# Fitting a minibinder to a calponin-homology domain

A tryptophan, the only one in the binding site, sits on a helix near the start of our target, a calponin-homology (CH) domain-containing protein from Bilateria. Every structure and binding effect here is computed, and none has been measured.

Target sequence: MTLGMIWTIILRFAIQDISVEETSAKEGLLLWCQRKTAPYRNVNVQNFHTSWKDGLALCALIHRHRPDLIDYAKLRKDDPIGNLNTAFEVAEKYLDIPKMLDAEDIVNTPKPDEKAIMTYVSCFYHAFAGAELTSTR

Starting binder: ESRMKRRLKFLERLIEFNKELIEAFSPEYAEIIDISYKRLKELVEKGEDSEEAYRLYDFILMLIFIIIIIYFRRNQ

Backbone model:
């Protein structure tokens, strides 16, 4: 069996199952982000692209779970690169989530890469949901 | 640096960070991700910014995202 034939079979079955699961998972993660950031007046998460460009949604998400890591009151909406880099640096240093995205790329792209942002945010779900499972209290 | 090279670096870091979770979830999906990443890397290194490269990038992201979310649903 050629590599091309095996590949076609894998992609067909995986895409069918995964597309259904991705839609459900995306909706669930979006709701989780909305619930976690609801207390933050300057944050309105509606999607995994433009809602994240000013960096406040990501900083709020981190602050909600680890208020010791970010001085949220000092953040300014007019410094999106600074806000994004604060979130990336804090996540790498204290949450073991490596820097994966480029703040300038996000800010300068009108509709940033939705799947990249969504999957990066899911690493925070991984980090914070894992801690919740361990503590259970 | 080209967009696809930045995407390849993003995937590399994403796979590394989630490596243990991916293996624990499914060795079969871990193999599919590995094969797909190696194929994408070949295309990017040859300078081939093809539809196949874009589809592989999108597919790997979709798989990793789903694995993360399903894994934590199962462990609740």
């Amino acid at each position: 069996m050629t590599l091309g034939m095996i590949w076609t079979i894998i992609l067909r079955f995986a895409i069918q199952d995964i597309s259904v699961e991705e839609t459900s998972a995306k909706e669930g993660l979006l709701l989780w982000c909305q619930r976690k950031t609801a207390p933050y007046r300057n944050v309105n998460v509606q999607n995994f692209h433009t809602s994240w460009k000013d960096g406040l949604a990501l900083c709020a998400l981190i602050h909600r779970h680890r208020p010791d890591l970010i001085d949220y009151a000092k953040l300014r909406k007019d410094d999106p690169i600074g806000n994004l880099n604060t979130a990336f640096e804090v996540a790498e240093k204290y949450l073991d989530i490596p820097k994966m995205l480029d703040a300038e790329d996000i800010v300068n792209t009108p509709k940033p890469d939705e799947k990249a942002i969504m999957t990066y945010v899911s690493c925070f779900y991984h980090a914070f949901a894992g801690a919740e499972l361990t503590s259970t209290r | 640096e080209s967009r696809m090279k930045r995407r390849l670096k993003f995937l590399e870091r994403l796979i590394e960070f989630n490596k243990e979770l991916i293996e624990a979830f499914s060795p079969e999906y871990a193999e599919i991700i590995d094969i797909s990443y190696k194929r994408l890397k070949e295309l990017v290194e040859k300078g081939e910014d093809s539809e196949e490269a874009y589809r592989l990038y999108d597919f790997i992201l979709m798989l990793i995202f789903i694995i993360i979310i399903i894994y934590f649903r199962r462990n609740q």

The binder has three helices. Its first lies along the target loop around Met100, its second approaches the target's Trp7, and its third runs past the target's Ala25, Thr119 and Tyr125.

Each mutant is compared with the reference, the best design so far. Replacements are always in the binder, and three-letter residue names belong to the target unless marked otherwise.

## Mutant 1

What happens if we change leucine 61 to isoleucine and phenylalanine 65 to tyrosine, both in the third helix?

Prediction: The mutant ranks far worse. Isoleucine keeps the contacts with Lys115 and Thr119 and adds Ala116. Phenylalanine nestles among Glu22, Ala25, Lys26, Leu29, Met118, Thr119 and Ser122; tyrosine loses Glu22 and hydrogen-bonds to the backbone of Ala25 and Lys26. Burying a hydroxyl may cost more than those bonds repay, though either replacement could be responsible.

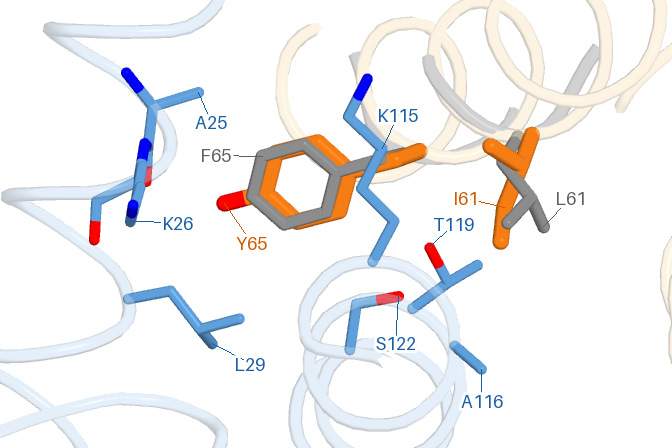
Isoleucine 61 and tyrosine 65 near the target's Ala25, Lys26, Lys115 and Thr119, with old side chains gray, new ones orange and target residues blue. The close-ups each come from a single predicted structure, whose polar contacts are dashed; only those that persist from model to model count as bonds in the text.

## Mutant 2

How does the binder fare with arginine 7 to asparagine and isoleucine 68 to tryptophan?

Prediction: Affinity is expected to fall sharply. The arginine, in the first helix, forms a salt bridge with Asp113, and the isoleucine, in the third, rests against Ser122. The mutant cannot be placed reliably on the target, so crowding by the bulky tryptophan is only a guess.

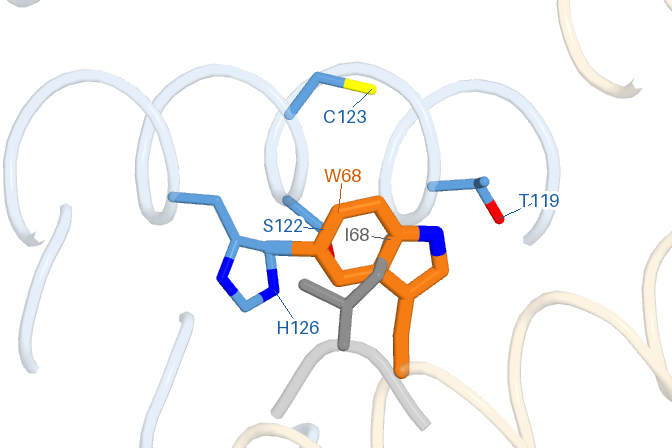
Isoleucine 68 to tryptophan, with the target's Thr119, Ser122, Cys123 and His126.

## Mutant 3

What about leucine 63 to lysine with phenylalanine 65 to asparagine?

Prediction: The predicted effect is strongly negative. Position 63 trades packing against Ile18 for a hydrogen bond to the backbone of Phe13. Asparagine 65 hydrogen-bonds to Ser122 and still touches Met118 and Thr119, but no longer reaches Ala25 or Leu29. The new polar bonds seem poor compensation for the lost hydrophobic packing.

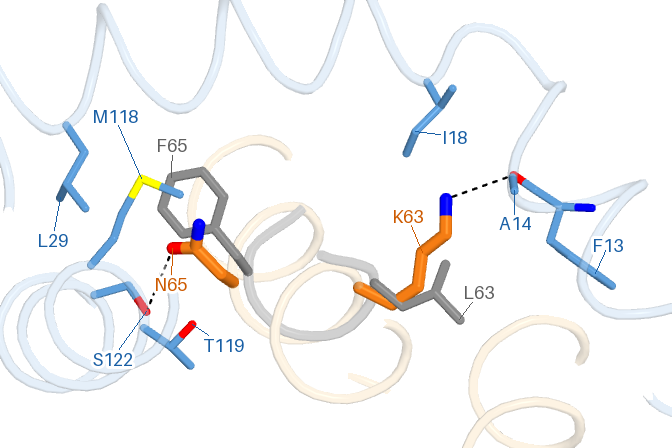
Lysine 63 and asparagine 65 with the target's Phe13, Ile18, Met118 and Ser122.

## Mutant 4

Where do arginine 7 to valine and methionine 62 to tyrosine leave us?

Prediction: The ranking hardly moves. Valine gives up the Asp113 salt bridge, while tyrosine preserves methionine's packing against Ile18 and Glu22 and adds a hydrogen bond to the Ile18 backbone. A loss and a gain may cancel, or both may be minor. The bridge appears dispensable here, which casts suspicion on the tryptophan in mutant 2.

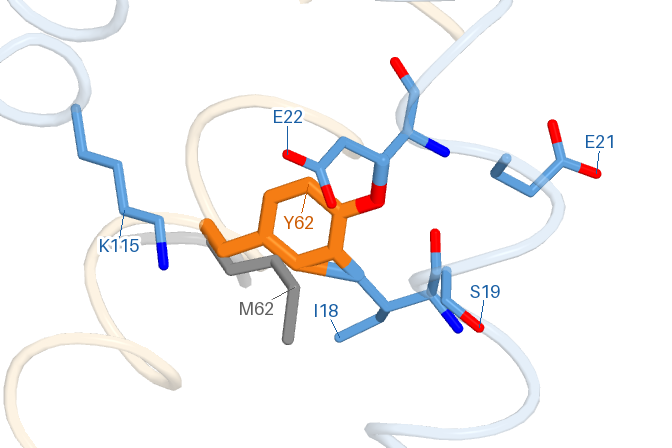
Methionine 62 to tyrosine beside the target's Ile18, Glu21 and Glu22.

## Mutant 5

What does phenylalanine 72 to leucine do, near the end of the third helix?

Prediction: Affinity is expected to stay much the same. The ring touches Tyr125, His126 and Ala129, and leucine lets go of only Ala129. An aromatic side chain seems unnecessary here.

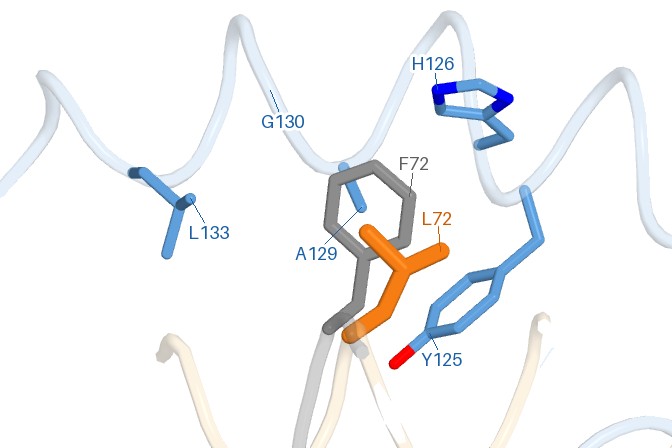
Phenylalanine 72 to leucine beside the target's Tyr125, His126 and Ala129.

## Mutant 6

How does the first helix respond to arginine 13 to tyrosine and leucine 21 to glutamine?

Prediction: The pair is predicted to diminish binding greatly. In the reference, the arginine hydrogen-bonds to the Lys99 backbone and lies against Met100, while the leucine packs against His126. No dependable complex emerges for the mutant, so we cannot tell which replacement matters more.

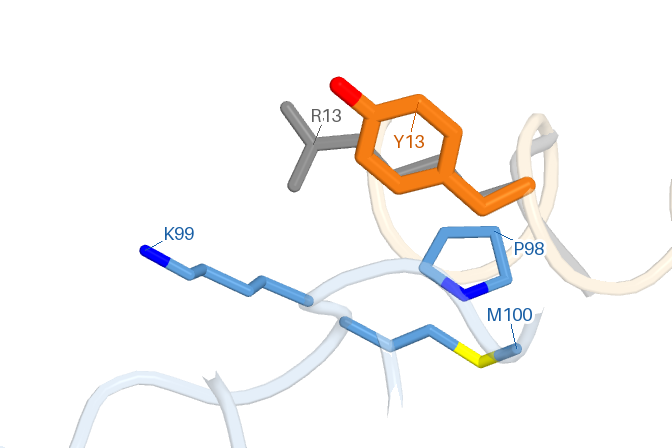
Arginine 13 to tyrosine, with the target's Pro98, Lys99 and Met100.

## Mutant 7

What follows from phenylalanine 17 to histidine and methionine 62 to alanine?

Prediction: These replacements are expected to enhance affinity, and the mutant becomes the reference. In the first helix, histidine retains phenylalanine's packing against Ile97, Pro98 and Met100 and adds a hydrogen bond to the Asp96 backbone. A ring with polar nitrogens plausibly suits a loop with exposed backbone. Alanine 62 keeps Glu22 but loses Ile18. Neither replacement is tried alone, so the credit belongs to the pair.

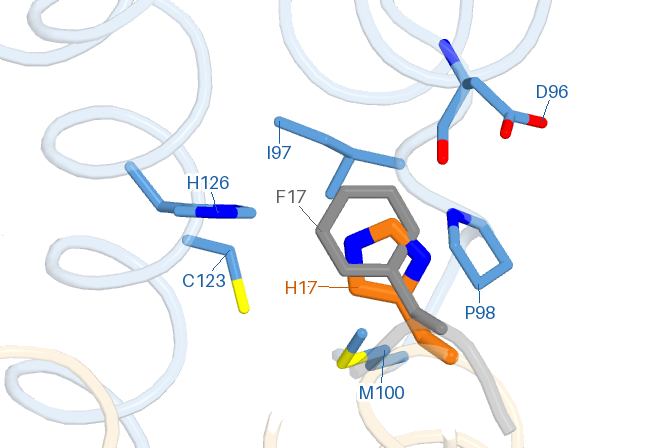
Phenylalanine 17 to histidine beside the target's Asp96, Ile97, Pro98 and Met100.

## Mutant 8

What is the effect of aspartate 34 to glutamate, in the second helix?

Prediction: It ranks level with the reference. The charge is conserved, and neither side chain makes lasting contact with the target.

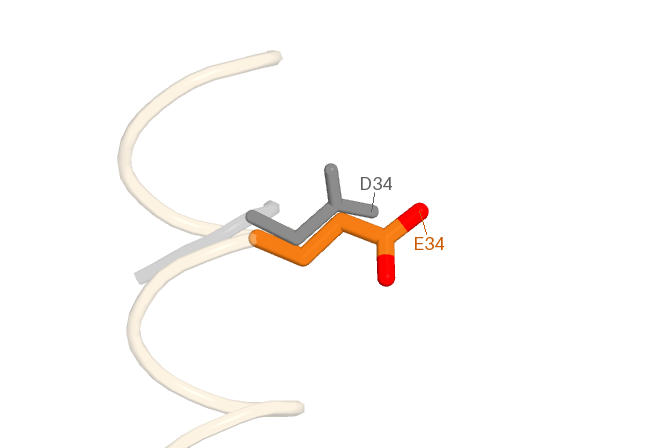
Aspartate 34 to glutamate, with no target residue near enough to draw.

## Mutant 9

Suppose we change phenylalanine 10 to tryptophan and isoleucine 35 to phenylalanine?

Prediction: This is expected to reduce affinity. In the second helix, position 35 keeps Trp7 and gains Leu3. In the first, position 10 keeps Met100 and Leu101 but loses Ala116, and the binder's Arg13 and His17 slip off Met100. The larger ring may disturb the fit along the loop, though its effect is not isolated.

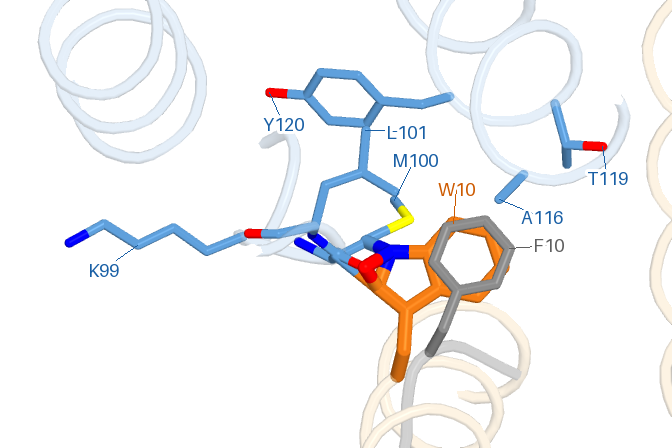
Phenylalanine 10 to tryptophan among the target's Met100, Leu101 and Ala116.

## Mutant 10

How does phenylalanine 65 to histidine perform on its own?

Prediction: Binding is predicted to diminish steeply. Of the pocket that phenylalanine fills, histidine touches only Met118 and Thr119. This single replacement, in line with the tyrosine and asparagine mutants, suggests that the pocket needs a large, wholly nonpolar side chain.

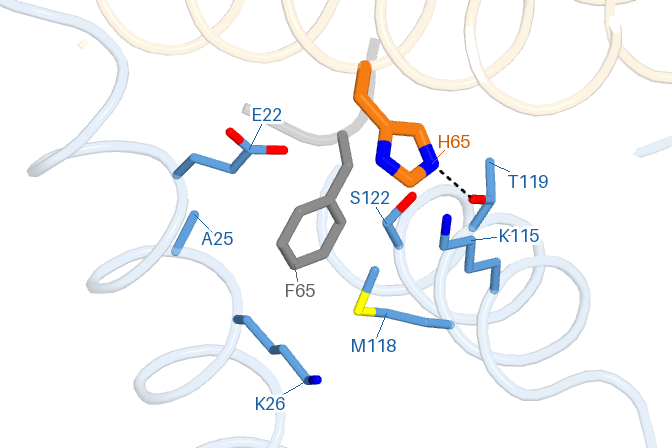
Phenylalanine 65 to histidine among the target's Ala25, Lys26, Met118 and Thr119.

## Mutant 11

What comes of aspartate 58 to threonine and asparagine 75 to valine?

Prediction: The mutant ranks far below the reference. The binder settles in a different pose, with position 58 leaving Lys115 and merely grazing Leu3. Position 75 has no stable contact before or after. Losing a negative charge beside the lysine may contribute, but the rearrangement obscures the cause.

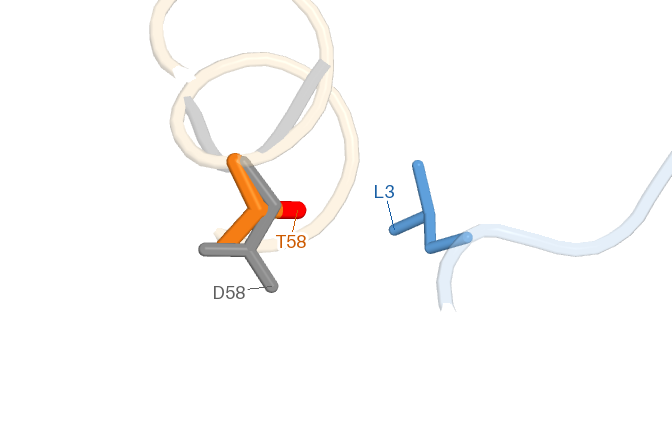
Aspartate 58 to threonine near the target's Leu3, with the old binder superimposed on the new pose.

## Mutant 12

What if we change phenylalanine 72 to threonine?

Prediction: The replacement is predicted to boost binding greatly, giving a new reference. Threonine gives up the ring's contacts with Ala129 and Gly130, stays against Tyr125 and His126, and forms a hydrogen bond to His126. The binder's Tyr71 now meets His126 too. Since leucine made little difference in the earlier reference, the hydroxyl is a likelier explanation than simply removing the ring.

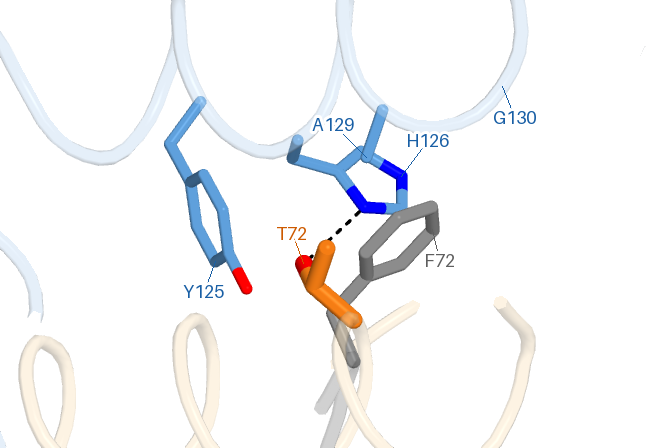
Phenylalanine 72 to threonine beside the target's Tyr125, His126, Ala129 and Gly130.

## Mutant 13

What do leucine 14 to valine and arginine 55 to asparagine bring?

Prediction: The predicted effect is neutral. In the first helix, valine holds on to Met100 but loses Thr119, which the binder's Phe10 picks up. In the third, position 55 leaves Trp7, which the binder's Ile32 now touches. Neighbours may be covering for the shorter side chains.

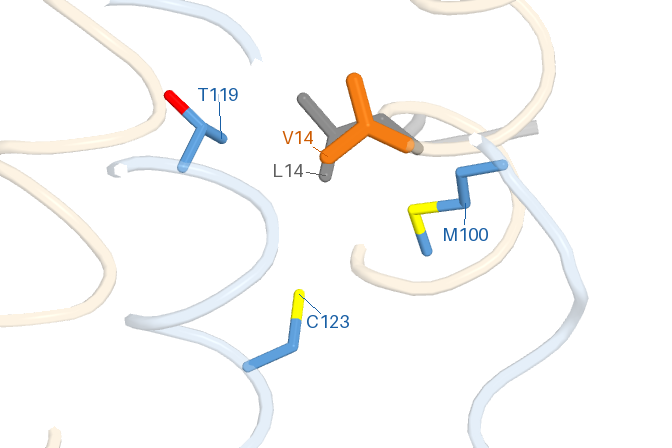
Leucine 14 to valine near the target's Met100, Thr119 and Cys123.

## Mutant 14

And serine 36 to methionine with arginine 73 to glutamine?

Prediction: No appreciable change in affinity is expected. The serine only brushes Ile10, and methionine finds no lasting partner. The arginine skims Gly28 and Tyr125, and glutamine skims just Tyr125. Both positions appear peripheral.

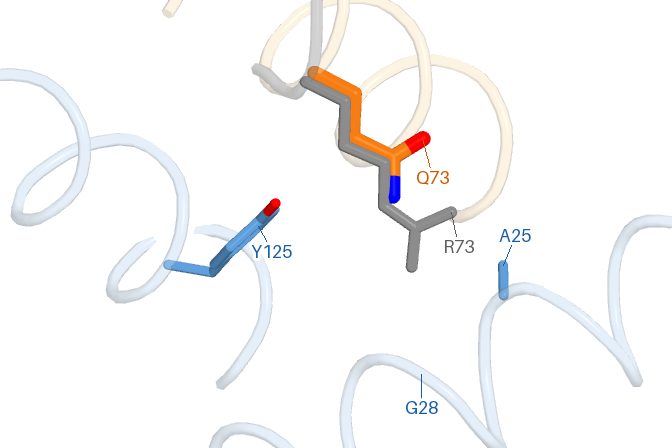
Arginine 73 to glutamine near the target's Ala25, Gly28 and Tyr125.

## Mutant 15

How do leucine 14 to serine and isoleucine 69 to leucine compare with the reference?

Prediction: The predicted effect is heavily negative. The binder shifts to another pose: serine 14 loses Met100 and Thr119, and position 69 moves from Ala25, Leu29 and Tyr125 to Phe13, Ala14 and Thr119. With valine tolerated earlier, position 14 may need some hydrophobic bulk, but the altered branching at 69 could also be responsible.

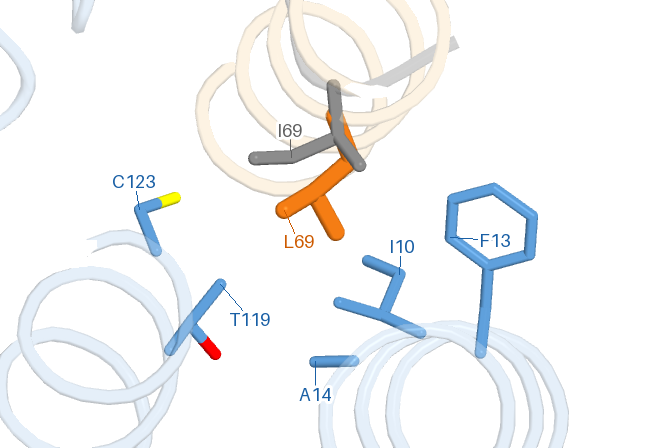
Isoleucine 69 to leucine near the target's Phe13, Ala14 and Thr119, with the old binder superimposed on the new pose.

## Mutant 16

What does arginine 3 to phenylalanine do at the start of the first helix?

Prediction: The two designs rank about equally. Arginine has no regular partner on the target, and the ring only glances off Asp105, probably burying too little surface to matter.

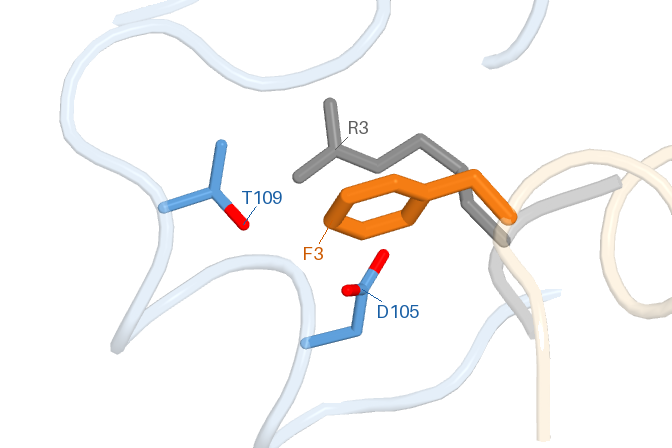
Arginine 3 to phenylalanine near the target's Asp105 and Thr109.

## Mutant 17

What happens with isoleucine 70 to lysine, in the third helix?

Prediction: Binding is predicted to be essentially unchanged. A faint contact with Glu21 becomes a salt bridge, while the binder's Phe59 loses Ile10. Salt bridges at an interface's edge often yield little, because water already satisfies both charges.

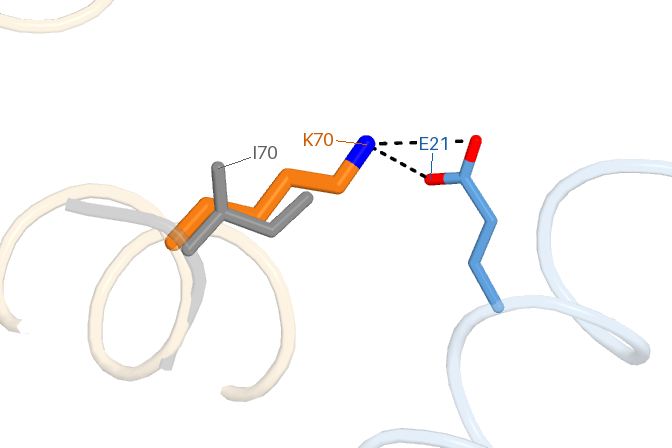
Isoleucine 70 to lysine beside the target's Glu21.

## What does this target want from a binder?

The best design is mutant 12, carrying phenylalanine 17 to histidine, methionine 62 to alanine and phenylalanine 72 to threonine. It ranks far better than the start, and its interface is modelled with confidence.

Final binder: ESRMKRRLKFLERLIEHNKELIEAFSPEYAEIIDISYKRLKELVEKGEDSEEAYRLYDFILALIFIIIIIYTRRNQ

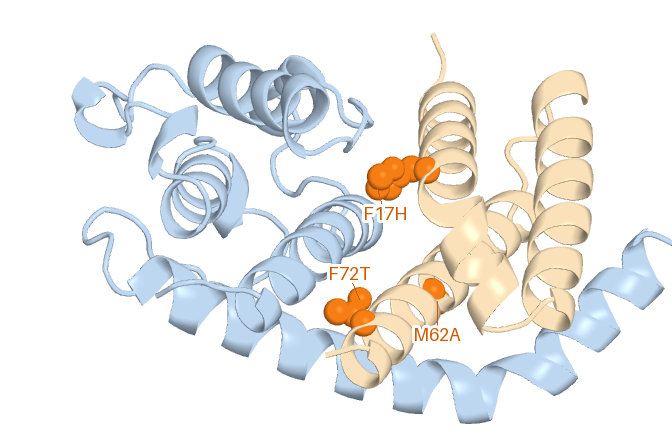
The final complex, with the target pale blue, the binder pale orange and the side chains that differ from the start as orange spheres.

The predictions favor phenylalanine at binder position 65, filling the pocket between Ala25, Leu29 and Met118, and a small hydrogen-bonding threonine at 72, beside His126. Along the Met100 loop they favor histidine at 17, tested together with alanine at 62. Evidence from paired replacements also supports keeping phenylalanine at 10 and a hydrophobic side chain at 14 and, more tentatively, the binder's Arg13, Leu21, Asp58, Ile68 and Ile69.

The predictions argue most clearly against polar groups at 65, and less firmly against tryptophan at 10 or 68. Positions 3, 34, 36, 70 and 73 accept the replacements tried with little effect. An added hydrogen bond is no guarantee of predicted gain: it seems most useful where the surrounding packing survives and the hydrophobic pocket stays nonpolar.